# Fitting a minibinder to an abasic site processing protein

How do you grip a surface where greasy side chains sit beside charges and exposed backbone? Covering nonpolar atoms can pay, but polar groups stripped of water need new partners. That is the problem facing a 74-residue minibinder on the abasic site processing protein from Cellvibrionales, whose sequence here may represent a single domain. All structures are modelled, so every effect on binding is a prediction rather than a measurement.

Target: MCGRIFVRPEAKTQNLLHQLNLEHFTLPDTPNVAPTEAIPVIHYWEDRLTVSPMRWWLVPSWSDGPNTKFAMFNARIETIASSRAYKGPLKYRRGIVPVSGFVEWKREANKKQPYYFEGQEQSLALAAIWETWRDELLSVSILTQPANTDFAQYHDRMPVMLAGDHITQWLDHSISAEDELASVHGASITLSARAVSTQINNGRVKEWV

Starting binder: DEKEEDIKKILKFLRKYAKKDKKFNIKKAEKLLKKRSSRSLRMLRKMLKNAEKYGFASPRSIQFMFFIFIKNFR

The binder's fourth helix lies across the target's strands and loops, while its third helix and the following loop sit by the target's E136 and L137. Each design makes substitutions in the running best binder.

## The fourth helix and the nonpolar patch

Binder I68 rests on the target's P53. Does I68F compromise binding?

Prediction: It doesn't; it strengthens it. F68 keeps P53 and adds the target's V51, probably because the ring covers more nonpolar surface. This becomes the running best.

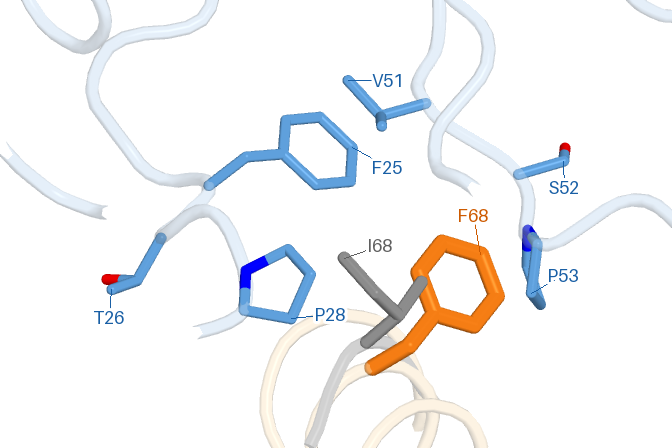
I68F near target V51 and P53, with the old side chain in gray, the new one in orange and target residues in blue. Only one of the repeated predictions is pictured each time, with dashes for its possible hydrogen bonds; the discussion ignores those that don't recur across predictions.

Would you expect F68Y+N72S to destabilise the complex? Binder F68 lies against the target's V51 and P53, and N72 against its F25.

Prediction: Yes, the complex is likely destabilised. Y68 widens its contacts and hydrogen-bonds to the target's V51 backbone, but S72 only grazes F25, and binder D21 loses its salt bridge to target K206. Either substitution could be responsible.

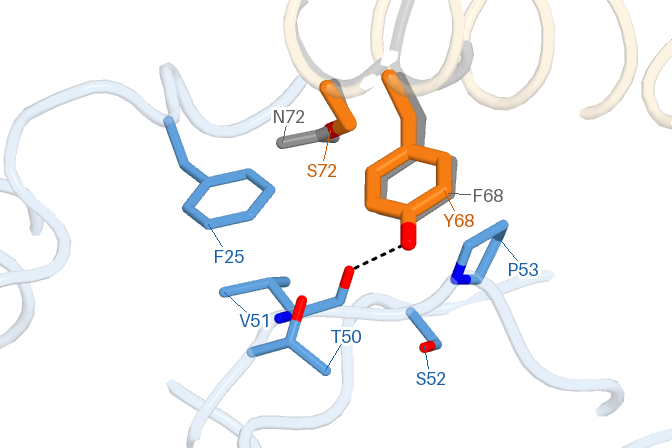
F68Y+N72S beside target F25, V51, S52 and P53.

Binder F64 nestles among the target's P28, A38, I39 and P40. Is F64P worth making?

Prediction: Probably not; binding is expected to fall. P64 reaches only the target's T30. Proline gives up the ring's packing and may also distort the helix.

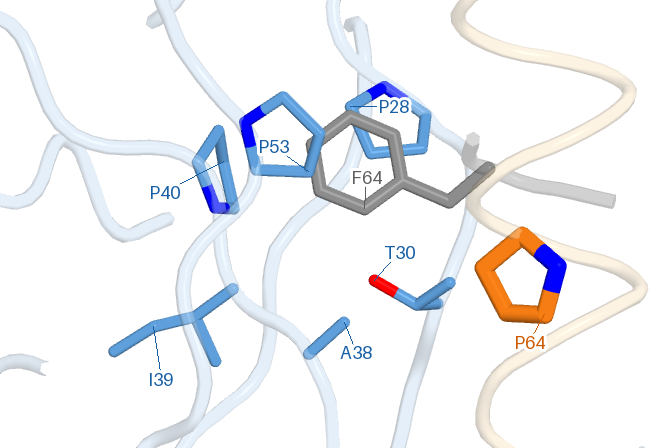
F64P with target P28, T30, A38, I39 and P40.

How does Y54F+F64L change binding? Binder Y54 touches the target's P66, W133 and L137 and hydrogen-bonds to E136, while F64 occupies the patch just described.

Prediction: It erodes binding. F54 keeps the nonpolar neighbours but lacks the hydroxyl for E136. L64 touches the target's P28, T30 and A38 but misses I39 and P40. Both losses plausibly contribute.

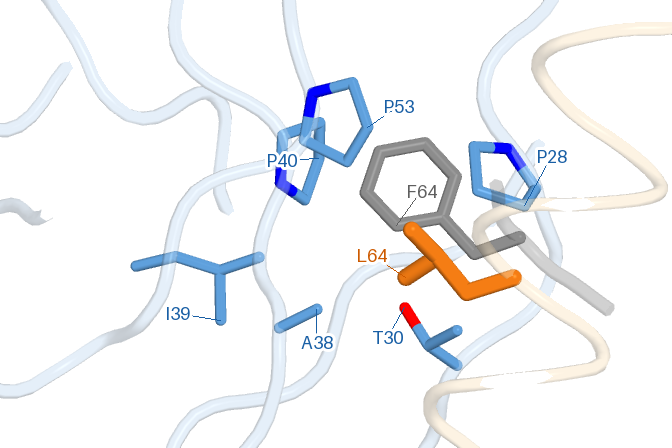
F64L with target P28, T30, A38, I39 and P40.

## Polar positions in and around the interface

Binder K27, on the second helix, has no lasting target contact. Would K27E hurt binding?

Prediction: No, likely no real effect. E27 makes none either, which probably explains why reversing the charge matters so little. The running best keeps K27.

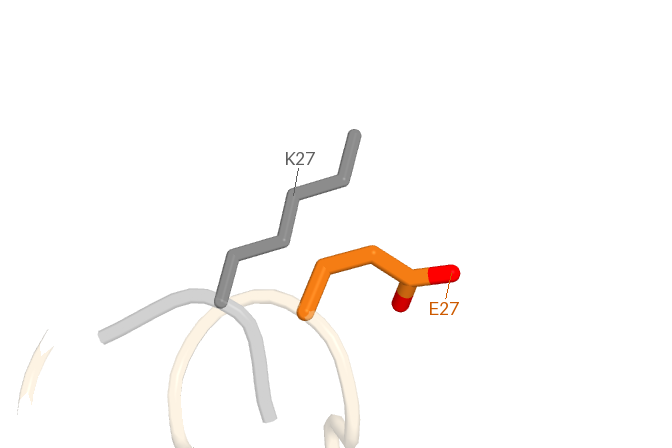
K27E, with no target residue near enough to draw.

Binder N72 leans on the target's F25. Does N72V compromise binding?

Prediction: Yes, binding is compromised. V72 still touches F25, so the contacts don't explain the drop. Valine's poor fit in helices is one possibility.

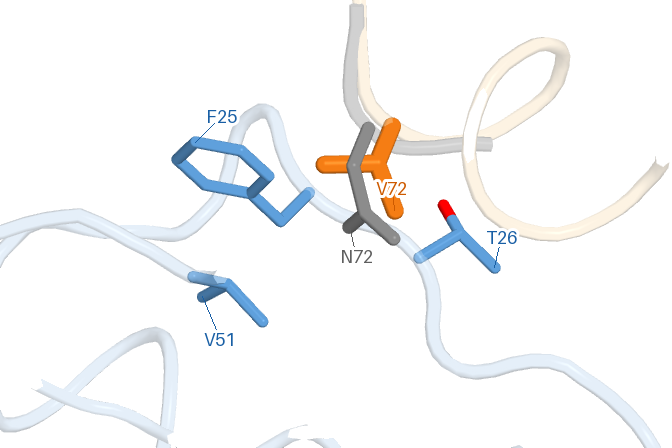
N72V near target F25, T26 and V51, with the old binder overlaid on the new pose.

Would you expect R60Q to destabilise the complex? Binder R60 forms a salt bridge with the target's E37, hydrogen-bonds to the backbone of P31, N32 and G203, and touches K206.

Prediction: No, the complex is likely stabilised. Q60 keeps the P31 bond and K206 contact and adds the target's T30, while binder F56 gains target A38. The salt bridges to E37 and from binder D21 to K206 both go. Removing a positive charge beside K206 may outweigh those losses. R60Q joins the running best.

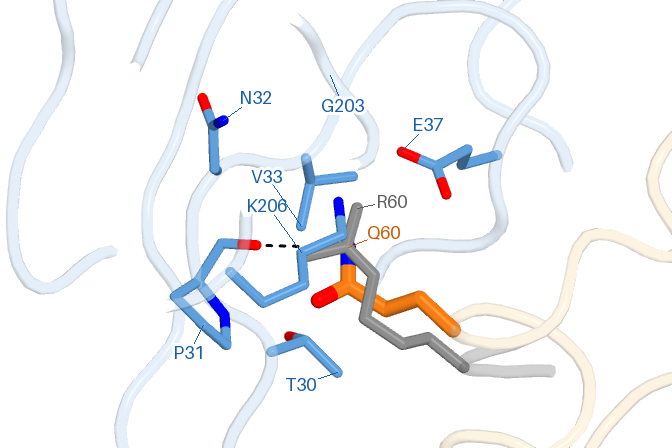
R60Q among target T30, P31, N32, E37, G203 and K206.

Is Q60E+F64H worth making? Binder Q60 meets the target's T30, P31 and K206, and F64 now covers its P28, T30, A38, I39, P40 and P53.

Prediction: Probably not; binding is expected to fall sharply. The model finds no convincing pose, so new contacts can't be trusted. A negative charge near the target's E37 and a polar ring on a nonpolar patch are both suspects.

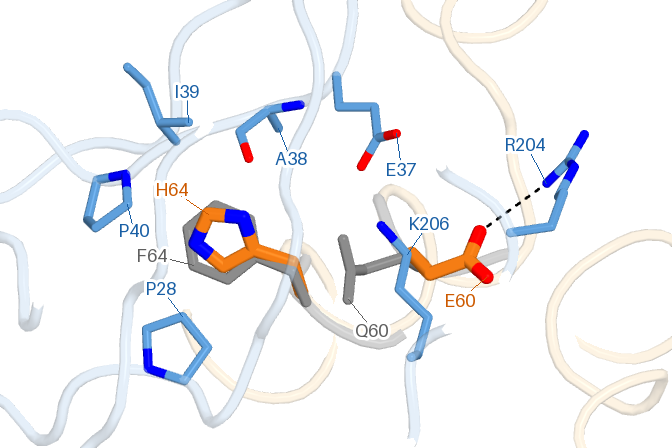
Q60E+F64H near target P28, E37, A38, P40 and K206.

Binder K53 forms a salt bridge with the target's E136, and S61 hydrogen-bonds to its A38 backbone. How does K53Q+S61A change binding?

Prediction: It erodes binding badly. Q53 has no lasting contact, and A61 merely brushes A38. Hydrogen bonds from binder S58 to target E37 and binder Q60 to target P31 also disappear. A polar network seems to unravel, though the blame can't be divided.

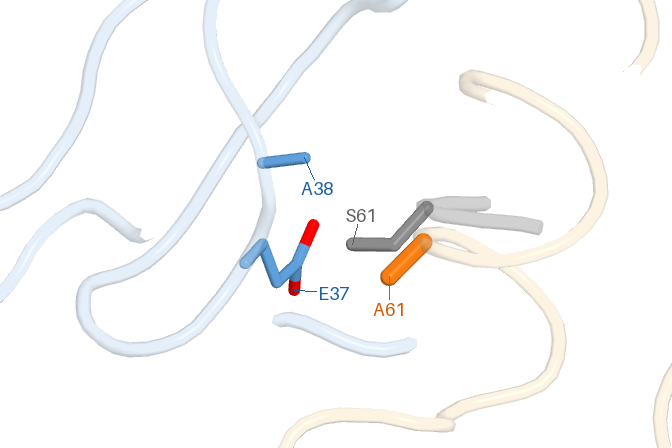
S61A beside target E37 and A38.

Binder K46 just grazes the target's D135. Would K46R hurt binding?

Prediction: No, binding should stay about the same. R46 hydrogen-bonds to the D135 backbone, but a bond at the rim may be worth little more than the water it replaces. K46 stays.

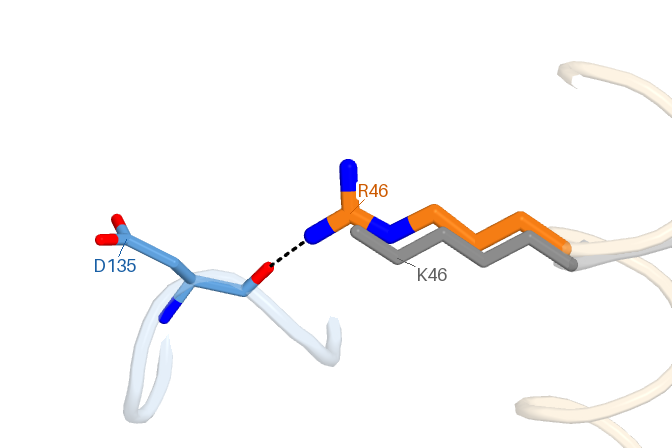
K46R beside target D135.

## The fourth helix's contact face

Binder F64 spans the target patch that includes P28, A38 and P53. Does F64S compromise binding?

Prediction: Yes, severely. S64 makes only glancing contact with the target's P28 and T30. As with proline, a small side chain leaves most of the patch uncovered, which suggests that the ring is an anchor.

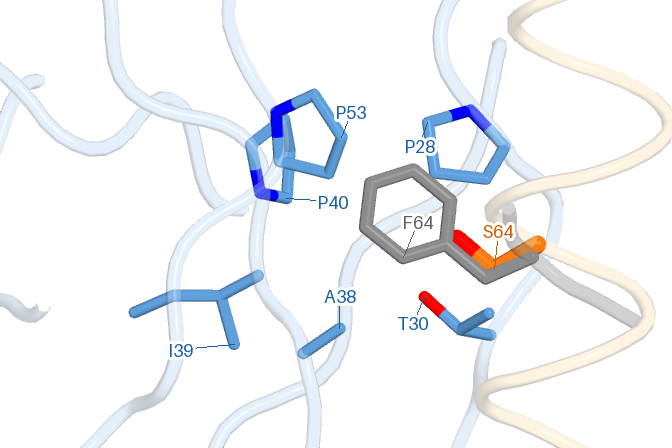
F64S with target P28, T30, A38, I39, P40 and P53.

Binder F68 sits against the target's F25, V51 and P53. Would you expect F68H to destabilise the complex?

Prediction: Yes, the complex is likely destabilised. H68 keeps F25 and P53 and trades packing on V51 for a backbone hydrogen bond, while binder K71 gains a bond to target T26. These bonds apparently don't repay the loss of a nonpolar ring.

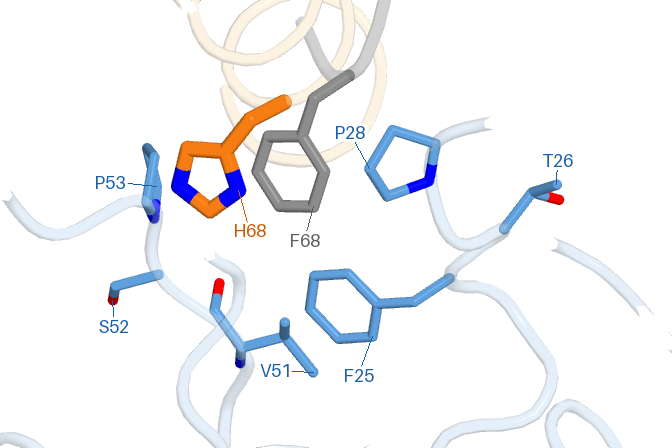
F68H near target F25, T26, V51 and P53.

Is S61T+F67Y worth making? Binder S61 hydrogen-bonds to the target's A38 backbone, and F67 has no regular partner on the target.

Prediction: Probably, yes; a gain in binding is expected. T61 keeps the bond and also presses against A38, while Y67 reaches the target's P28. Binder F56 lets go of A38. Added packing with the polar bond intact may explain the gain, though neither substitution is tested alone. Both enter the running best.

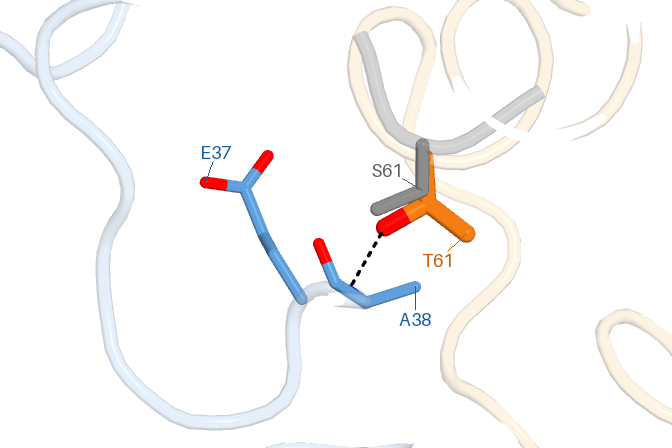
S61T beside target E37 and A38.

How does F64P+F68L change binding? Binder F64 covers the patch around the target's A38, and F68 touches its F25, P28, V51 and P53.

Prediction: It erodes binding severely. No reliable pose emerges. F64P alone is already unfavourable in an earlier design, and removing the second ring probably compounds the damage.

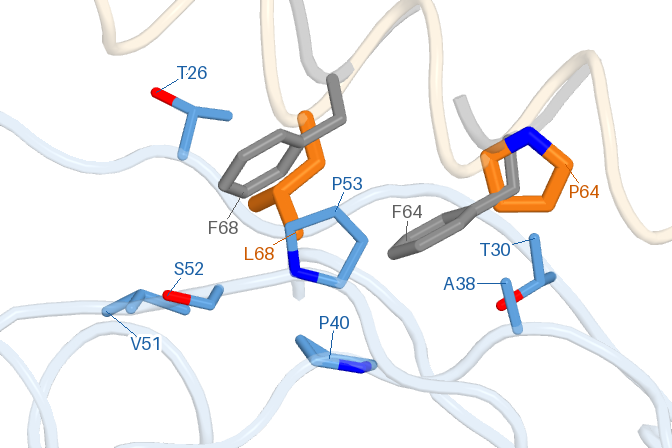
F64P+F68L near target T30, A38, P40, V51 and P53.

Binder M65 only skims the target's A38, and K71 rests on its T26. Would M65F+K71L hurt binding?

Prediction: No, it should help. F65 settles on the target's A38 and P53, and L71 touches both T26 and P28. Binder Y54 and T61 give up packing on target L137 and A38, respectively. The pair probably helps by broadening the nonpolar face, and both go into the running best.

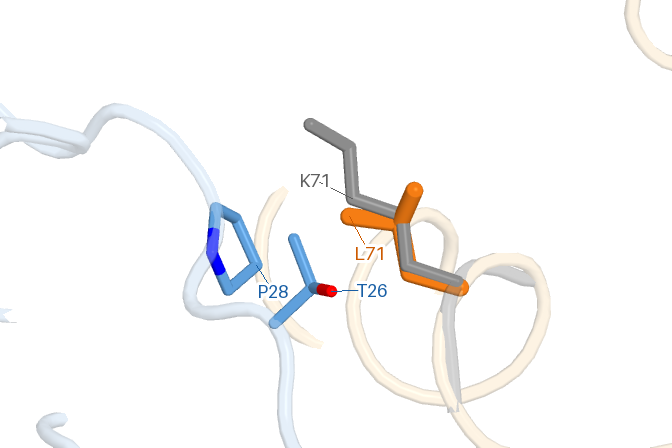
K71L against target T26 and P28.

## Positions beyond the fourth helix

Neither binder K20 nor binder S37 keeps in touch with the target. Does K20D+S37Q compromise binding?

Prediction: Yes, binding is compromised. Neither new residue makes a lasting contact, so the interface offers no direct explanation. An effect on the binder's own fold or charge is possible.

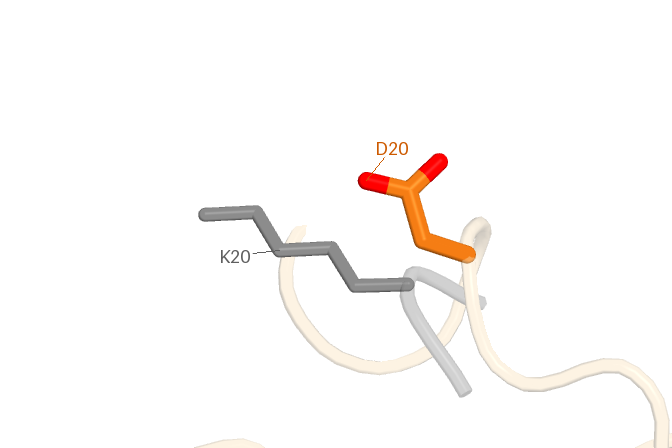
K20D, with no target residue close enough to show.

Would you expect N50D+F56L to destabilise the complex? Binder N50 touches the target's E136 and hydrogen-bonds to its backbone, while F56 lies on its T36, R55 and L137.

Prediction: Yes, the complex is likely far less stable. D50 loses the bond and puts a negative charge beside E136. L56 retains only R55, and binder S58 loses its bond to target E37. Repulsion and lost packing could each contribute.

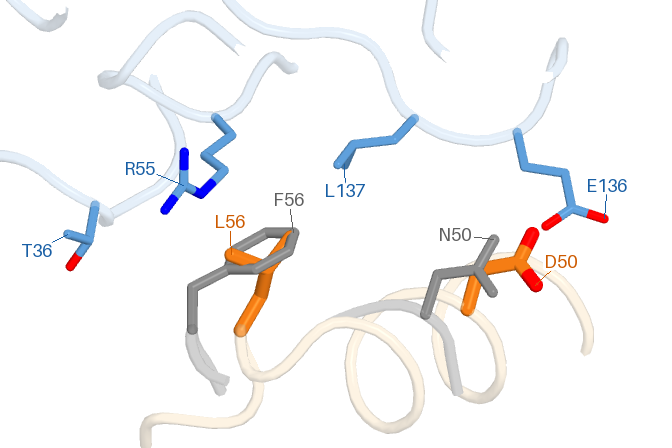
N50D+F56L with target T36, R55, E136 and L137.

## What this target wants

The best design overall carries R60Q+S61T+M65F+F67Y+I68F+K71L. It is predicted to bind far better than the starting binder, with a confidently modelled interface.

Final binder: DEKEEDIKKILKFLRKYAKKDKKFNIKKAEKLLKKRSSRSLRMLRKMLKNAEKYGFASPQTIQFFFYFFILNFR

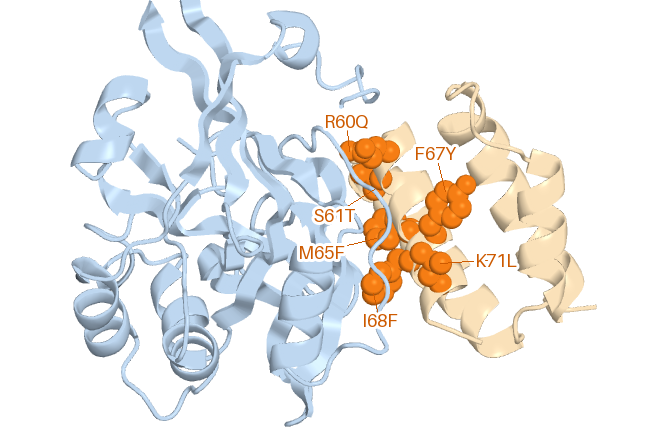
The final complex, with the target in pale blue, the binder in pale orange and side chains that differ from the start as orange spheres.

The predictions favor a broad nonpolar face on the fourth helix. Binder F64 covers the target's P28, A38, I39 and P40, and F68 covers its F25, V51 and P53. Binder F65, Y67 and L71 extend that face, though each arrives as half of a pair.

Around it, the models favor neutral hydrogen-bonding side chains: glutamine at binder position 60, by the target's P31 and E37, and a hydroxyl at 61 for its A38 backbone. Asparagine fares best of those tried at 72. At the target's E136, the favored arrangement keeps binder N50, K53 and Y54 as polar partners, with the F56 ring nearby, although this evidence also comes from paired substitutions.

The predictions argue against small or polar residues at binder position 64, proline in this helix, and a polar ring at 68. Acidic residues near the target's E37 or E136 also look risky, and an extra hydrogen bond is no guarantee of better predicted binding.